# Reshaping a nanobody against a NUDIX hydrolase

The surface this nanobody covers, on a NUDIX hydrolase from the Terrabacteria group, combines a glutamate-rich helix with loops that offer both charged and hydrophobic side chains. Every structure here is a model, and every gain, loss or lack of change is calculated rather than measured.

Target: MTVRCIMVFLYKWQNGEPRYLLLKRNPKLGGYWQPVTGFIDEPETNRHAALRELTEETGIEEYERVTDPNHYFFFDMNGTSCSVSVLAVEVTDPPEIEISFEHTECKWLSYEEARQTLYWENNVETLDKLHQQLLAQGKH

Starting nanobody: EVQLVESGGGLVQTGDSLRLSCAASGSTVSLRRSAWFRQAPGKQRELVARVGRRNITSYADFAKVRFTISRDTAKQTVYLQMSSLRPEDTAVYYCAVAVNGVSYWGQGTQVTVSS

Folding the sequences together gives this model.
Amino acid sequence: MTVRCIMVFLYKWQNGEPRYLLLKRNPKLGGYWQPVTGFIDEPETNRHAALRELTEETGIEEYERVTDPNHYFFFDMNGTSCSVSVLAVEVTDPPEIEISFEHTECKWLSYEEARQTLYWENNVETLDKLHQQLLAQGKH
Amino acid sequence: EVQLVESGGGLVQTGDSLRLSCAASGSTVSLRRSAWFRQAPGKQRELVARVGRRNITSYADFAKVRFTISRDTAKQTVYLQMSSLRPEDTAVYYCAVAVNGVSYWGQGTQVTVSS
């Protein structure tokens, strides 16, 4: 049985380049840097799950758009196969991030910094694909 | 400042129900953002259920139907009602609350489900 999960890259444009929000998991939960993640609660859509988890983990309630990089992957979580759907959310002049108890820190990072900071290779690969897509589209 | 004490764990059989309690103490403690996590031996600690912003509850997939998180603010207590327990639910269960950007965690209560 495969569990459905969502991964959300929150980004903003700064000096013509995207900057990405990463969150550091609480040491009790692994202590690694990641984007926003969570479970998809049936029957909700990927978009609804993404926005719900984004608000819970960052406090962000207002955003410009949701972007789909057309990317997903699988991983093993405690012996359970997990399917991860990916979405990106753009913000303009976001308020201070209000992290939840699942994380202890957050940072707005450039693409290069985010690539070096992410712990999981599948997260890096996802970021790479998203970044190329955003550069091709440009800032609106 | 904030201390959390879990109770209600124990040894039960497959199919049983169990109610975990998490008593919060300290000065004024907000239970607005509360959660239960669990950790089985050799595995990472994982979310079971949470009450987050705007009173939105969320559950891990394995808990959606069988577990219910609730709170009693008068008693400063967070509960996890577990039903239809399975051996796979065997773990140490931890309570967590977030207050002013700081996470507090209990020491855990053991739940063991035999076949």

Numbering runs sequentially along each chain, not by an antibody scheme. Swaps are always in the binder, and each mutant is built on and compared with the working design, the best so far.

## 1. Mutant R33L, R50K, A98S, N100S

Binder Arg33 in CDR1 grazes the target's 99–101 loop, and Arg50 in CDR2 pairs with target Glu53 and Glu102. In CDR3, Ala98 rests on target Phe101, while Asn100 has no steady partner.

The combination is computed to be strongly favorable and becomes the working design. Leu33 packs against target Glu56 and Phe101, Lys50 forms salt bridges with Glu53, Glu56 and Glu57, and Ser98 hydrogen-bonds to the Phe101 backbone. Ser100 contributes little contact. Hydrophobic cover for the ring and a charge among the glutamates plausibly help, but no swap can be credited alone.

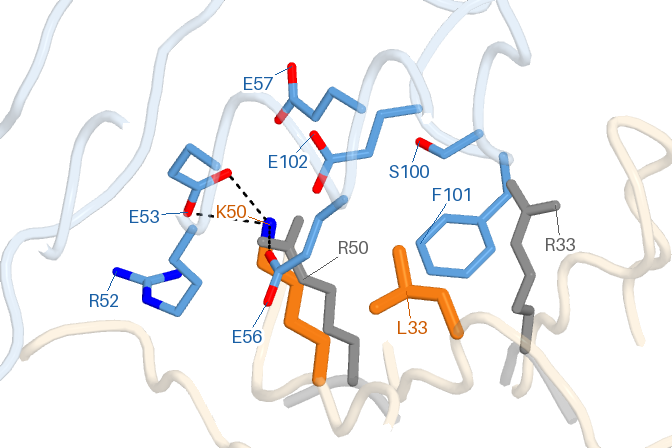
R50K and R33L near target Glu53, Glu56, Glu57 and Phe101, with old side chains gray, new ones orange and target residues blue. Only one of the repeated predictions is pictured each time, with dashes for its possible hydrogen bonds; the description keeps to bonds found in a majority of the models.

## 2. Mutant L33A, S34P, R53Y, G101S

Binder Leu33 packs on target Glu56 and Phe101, and Ser34 brushes that ring. Arg53 pairs with target Glu61, while Gly101 skims Glu98 and Ile99.

These swaps are computed to be strongly unfavorable, with no reliable placement of the binder. Lost leucine packing or a proline strain in CDR1 could be responsible.

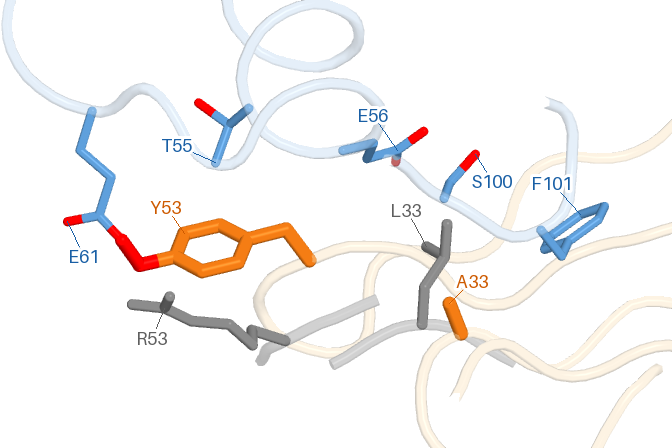
R53Y and L33A near target Glu56, Glu61 and Phe101.

## 3. Mutant A35Y

Binder Ala35, in CDR1, lies directly against target Phe101.

Tyrosine here is computed to be strongly unfavorable, leaving no credible complex. Because this swap stands alone, it is informative: alanine probably leaves room for the target's ring that a bulky side chain would take away.

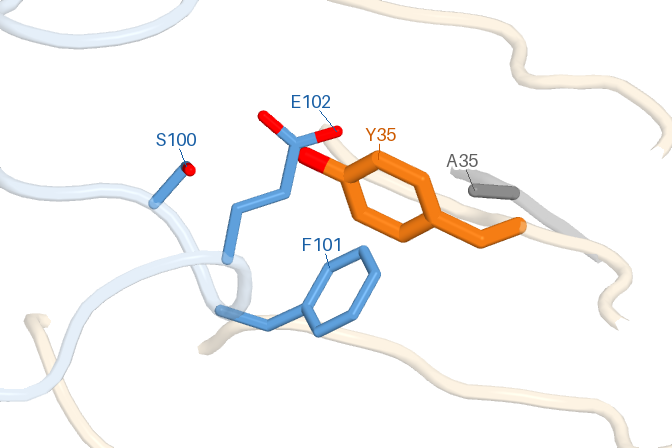
A35Y beside target Ser100, Phe101 and Glu102.

## 4. Mutant S34V, R53V, S58T

Binder Ser34 lightly touches target Phe101. In CDR2, Arg53 pairs with target Glu61, and Ser58 hydrogen-bonds to Asp41.

The set is computed to be favorable, and all three swaps carry forward. Val53 packs on target Thr55 and Glu56, with a backbone hydrogen bond to the latter. Thr58 packs on Phe39 and hydrogen-bonds to Arg52, while Val34 remains peripheral. Binder framework residues also gain contacts with target Lys28, Leu29 and Phe39, so a closer overall fit may outweigh the lost salt bridge.

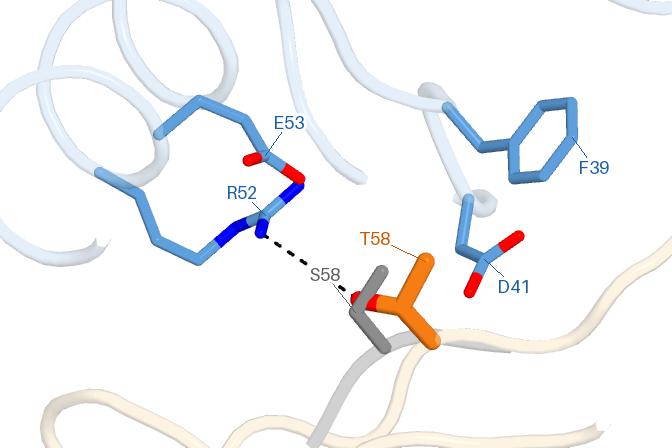
S58T among target Phe39, Asp41, Arg52 and Glu53.

## 5. Mutant T58D

Binder Thr58 packs on target Phe39 and hydrogen-bonds to Arg52.

Aspartate is computed to be unfavorable, so threonine stays. Asp58 does form a salt bridge with target Arg52, but it sits near Asp41, Glu53 and Glu56 and gives up the Phe39 packing. Repulsion from the acidic neighbors likely costs more than the new pairing returns.

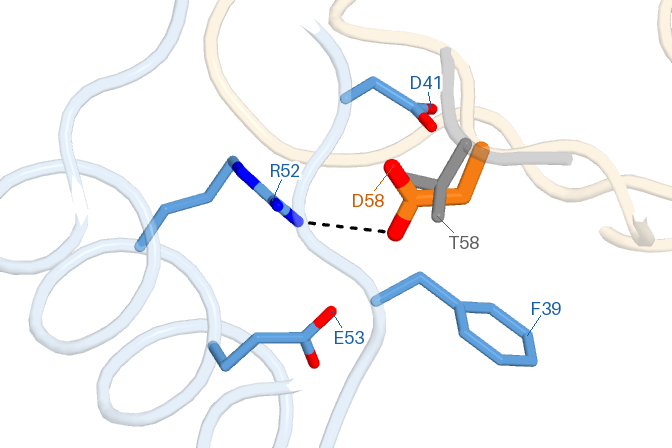
T58D near target Phe39, Asp41, Arg52 and Glu53.

## 6. Mutant L33F, T57I, S98R, G101F

Binder Leu33 and Ser98 both pack on target Phe101, and Ser98 also bonds to its backbone. Thr57 grazes target Asp41, and Gly101 skims Glu98 and Ile99.

The result is computed to be strongly unfavorable, and the binder finds no dependable position. Every swap adds bulk, so crowding around the target loop is a reasonable guess.

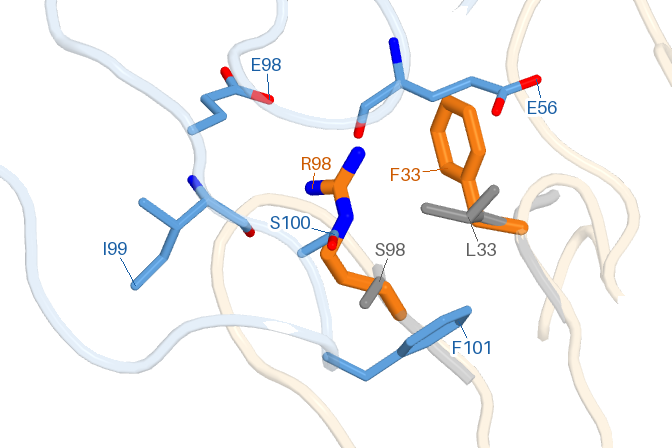
S98R and L33F laid onto the earlier design's pose, near target Glu56, Ser100 and Phe101.

## 7. Mutant Y59W

Binder Tyr59, in CDR2, hydrogen-bonds through its backbone to target Asp41.

Tryptophan is computed to be favorable and joins the working design. Trp59 only brushes target Phe39 and Asp41, and the hydrogen bond disappears, while binder Ile56 gains packing on target Glu44. The benefit may be indirect, since tryptophan's own contacts do not explain it.

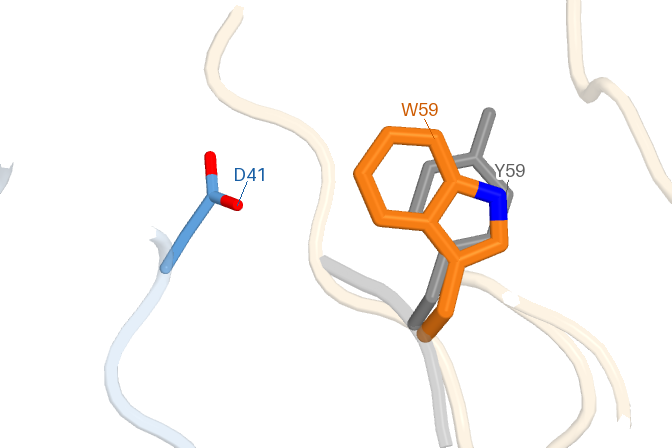
Y59W beside target Asp41.

## 8. Mutant I56W

Binder Ile56, also in CDR2, packs against target Glu44 and Arg52.

This swap is computed to be unfavorable, and isoleucine remains. Trp56 keeps both partners and adds target His48, so the contacts do not account for the decline. Touching more of the target does not guarantee a better design.

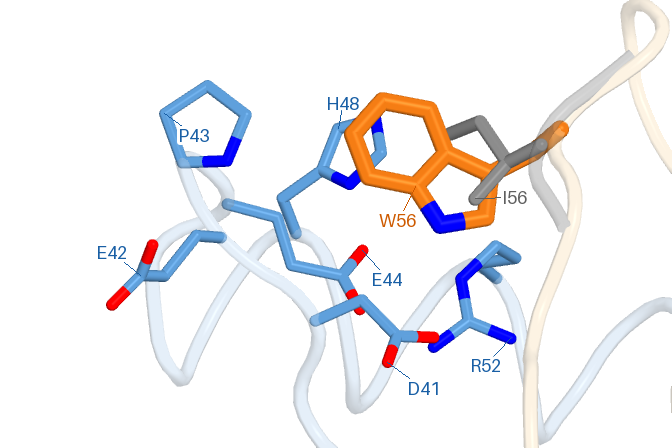
I56W near target Glu44, His48 and Arg52.

## 9. Mutant L33K, V34T, W59P, S103G

Binder Leu33 packs on target Glu56 and Phe101, and Ser103 in CDR3 both packs on Phe101 and bonds to its backbone. Val34 grazes Phe101, and Trp59 grazes Phe39 and Asp41.

Together the swaps are computed to be strongly unfavorable. Lys33 gains salt bridges with target Glu57 and Glu102, but Gly103 loses the hydrogen bond and binder Lys50 no longer packs on Phe101. Thr34 and Pro59 remain marginal. A looser hold on the ring may outweigh the added charge pairs.

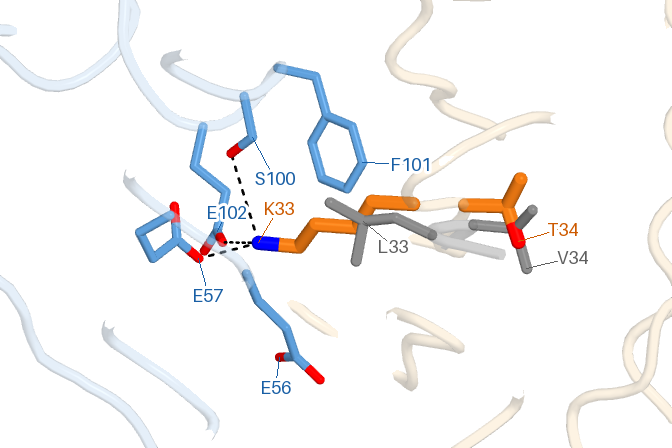
L33K and V34T near target Glu57, Ser100, Phe101 and Glu102.

## 10. Mutant L33N, V53H, I56F, W59Y

Three binder side chains here supply packing: Leu33 on target Glu56 and Phe101, Val53 on Thr55 and Glu56, and Ile56 on Glu44 and Arg52. Trp59 brushes Phe39 and Asp41.

This mutant is computed to be strongly unfavorable, with no trustworthy docking. Replacing three aliphatic groups with polar or aromatic ones may spoil the fit along the helix.

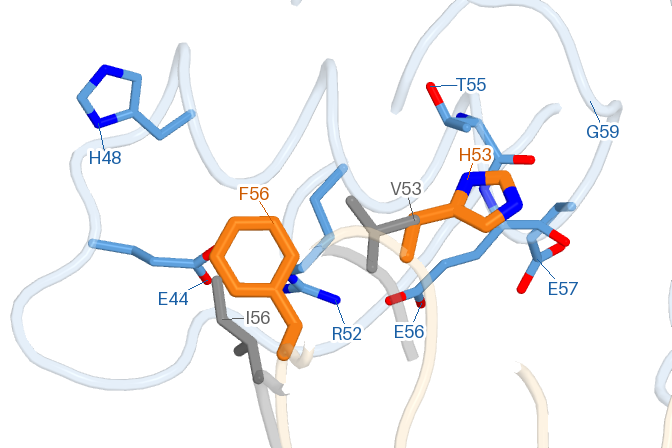
V53H and I56F laid onto the earlier design's pose, near target Glu44, Arg52, Thr55 and Glu56.

## 11. Mutant G52D, W59Y, V97L, G101L

All four binder residues make only glancing contact: Gly52 with target Glu56, Trp59 with Phe39 and Asp41, Val97 with Phe101, and Gly101 with Glu98 and Ile99.

Changing them is computed to be strongly unfavorable, and no convincing complex emerges. Aspartate might be repelled by target Glu56, and either glycine may be needed for space or loop shape.

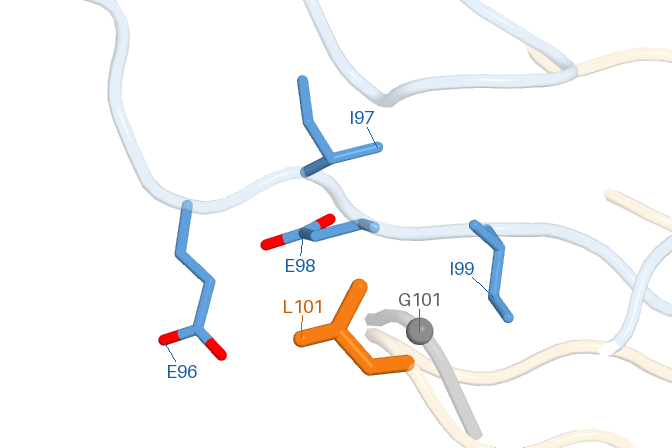
G101L laid onto the earlier design's pose, beside target Glu98 and Ile99.

## 12. Mutant A35V, I56L, V97I, G101E

Binder Ala35 packs on target Phe101, which Val97 grazes. Ile56 rests on target Glu44 and Arg52, and Gly101 skims Glu98 and Ile99.

Although three swaps look conservative, the set is computed to be strongly unfavorable and its placement is uncertain. Val35 may crowd the ring, as suspected for tyrosine, and the new glutamate may repel target Glu98.

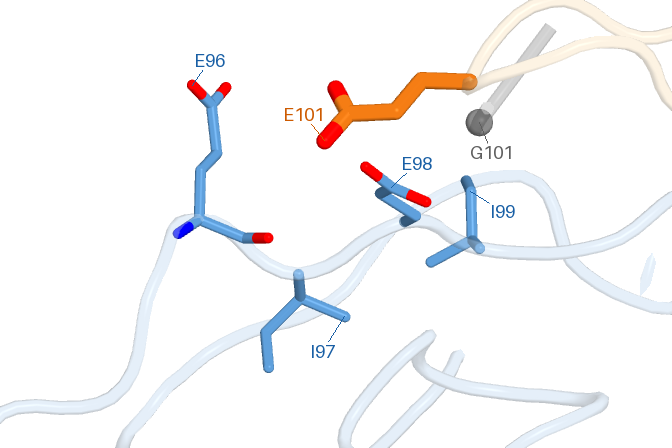
G101E laid onto the earlier design's pose, beside target Glu98 and Ile99.

## 13. Mutant K50R, T58A, S98G

Binder Lys50 now pairs with target Glu53, Glu56, Glu57 and Glu102. Thr58 lightly touches Phe39, Asp41 and Arg52, while Ser98 packs on Ser100 and Phe101 and bonds to the latter's backbone.

The trio is computed to be strongly unfavorable, without a reliable binding position. Arginine keeps the charge but changes its shape, and glycine removes a hydroxyl. Either could matter, though the starting design docked with Arg50 and Ala98.

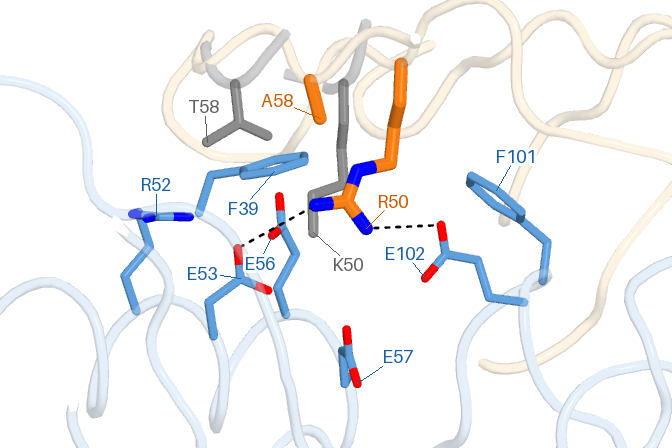
K50R and T58A near target Phe39, Glu53, Glu56, Glu57 and Glu102.

## 14. Mutant L33F, G52M, V97R, S100R

Binder Leu33 packs on target Glu56 and Phe101. Gly52, Val97 and Ser100 just reach target Glu56, Phe101 and Glu98, respectively.

Enlarging all four is computed to be strongly unfavorable, and no dependable arrangement results. Crowding may override any attraction between the arginines and this acidic surface.

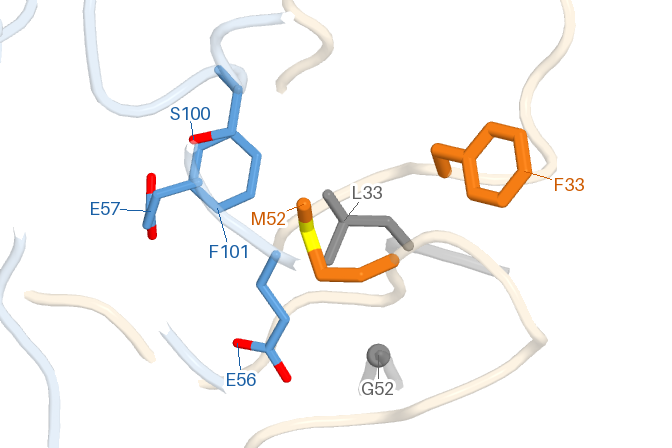
L33F and G52M near target Glu56, Glu57 and Phe101.

## 15. Mutant A35V, R54P, T57Y, S103G

Binder Ala35 and Ser103 contact target Phe101, the serine through a hydrogen bond as well as packing. Arg54 brushes target His48 and Arg52, and Thr57 brushes Asp41.

The outcome is computed to be strongly unfavorable, again with no credible placement. Both Val35 and Gly103 appeared in earlier poor mutants, which points toward the Phe101 contacts without isolating a cause.

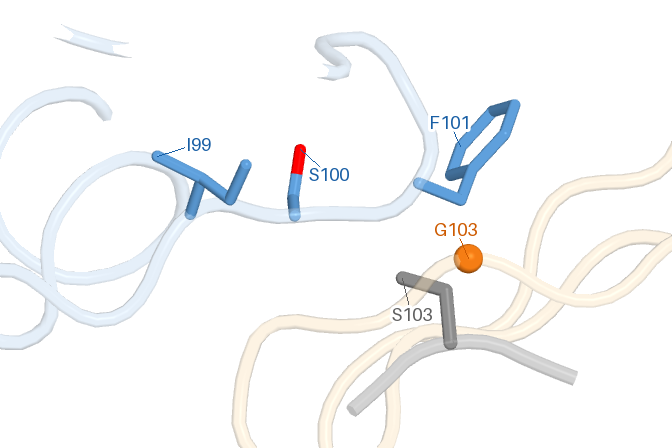
S103G beside target Ile99, Ser100 and Phe101.

## What this target wants from a binder

The best design is mutant 7, carrying R33L, S34V, R50K, R53V, S58T, Y59W, A98S and N100S. Its modelled interface is confident, and it is computed to be strongly favorable relative to the start.

Final nanobody: EVQLVESGGGLVQTGDSLRLSCAASGSTVSLRLVAWFRQAPGKQRELVAKVGVRNITTWADFAKVRFTISRDTAKQTVYLQMSSLRPEDTAVYYCAVSVSGVSYWGQGTQVTVSS

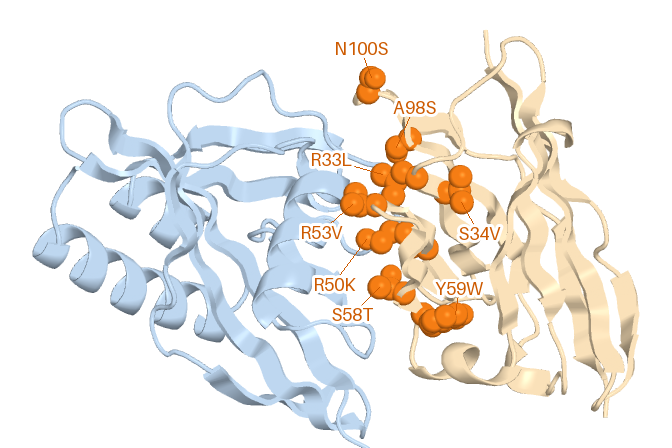
The final complex, with the target pale blue, the binder pale orange and side chains that differ from the start as orange spheres.

The predictions favor enclosing target Phe101 with binder Leu33, a small Ala35 and framework Phe37 and Trp105, while Ser98 and Ser103 hydrogen-bond to its backbone. They favor lysine at binder position 50 among the glutamates, compact aliphatic groups at 53 and 56 along the helix, neutral threonine at 58 and tryptophan at 59. Framework Phe37, Gln44 and Arg45 cover target Leu29, and Leu47 meets Phe39.

Single swaps argue against tyrosine at binder position 35, tryptophan at 56 and aspartate at 58. Less certainly, the combined mutants warn against replacing Gly52 or Gly101, adding bulk around the target's Phe101 loop, or removing the serine hydroxyls that hold it.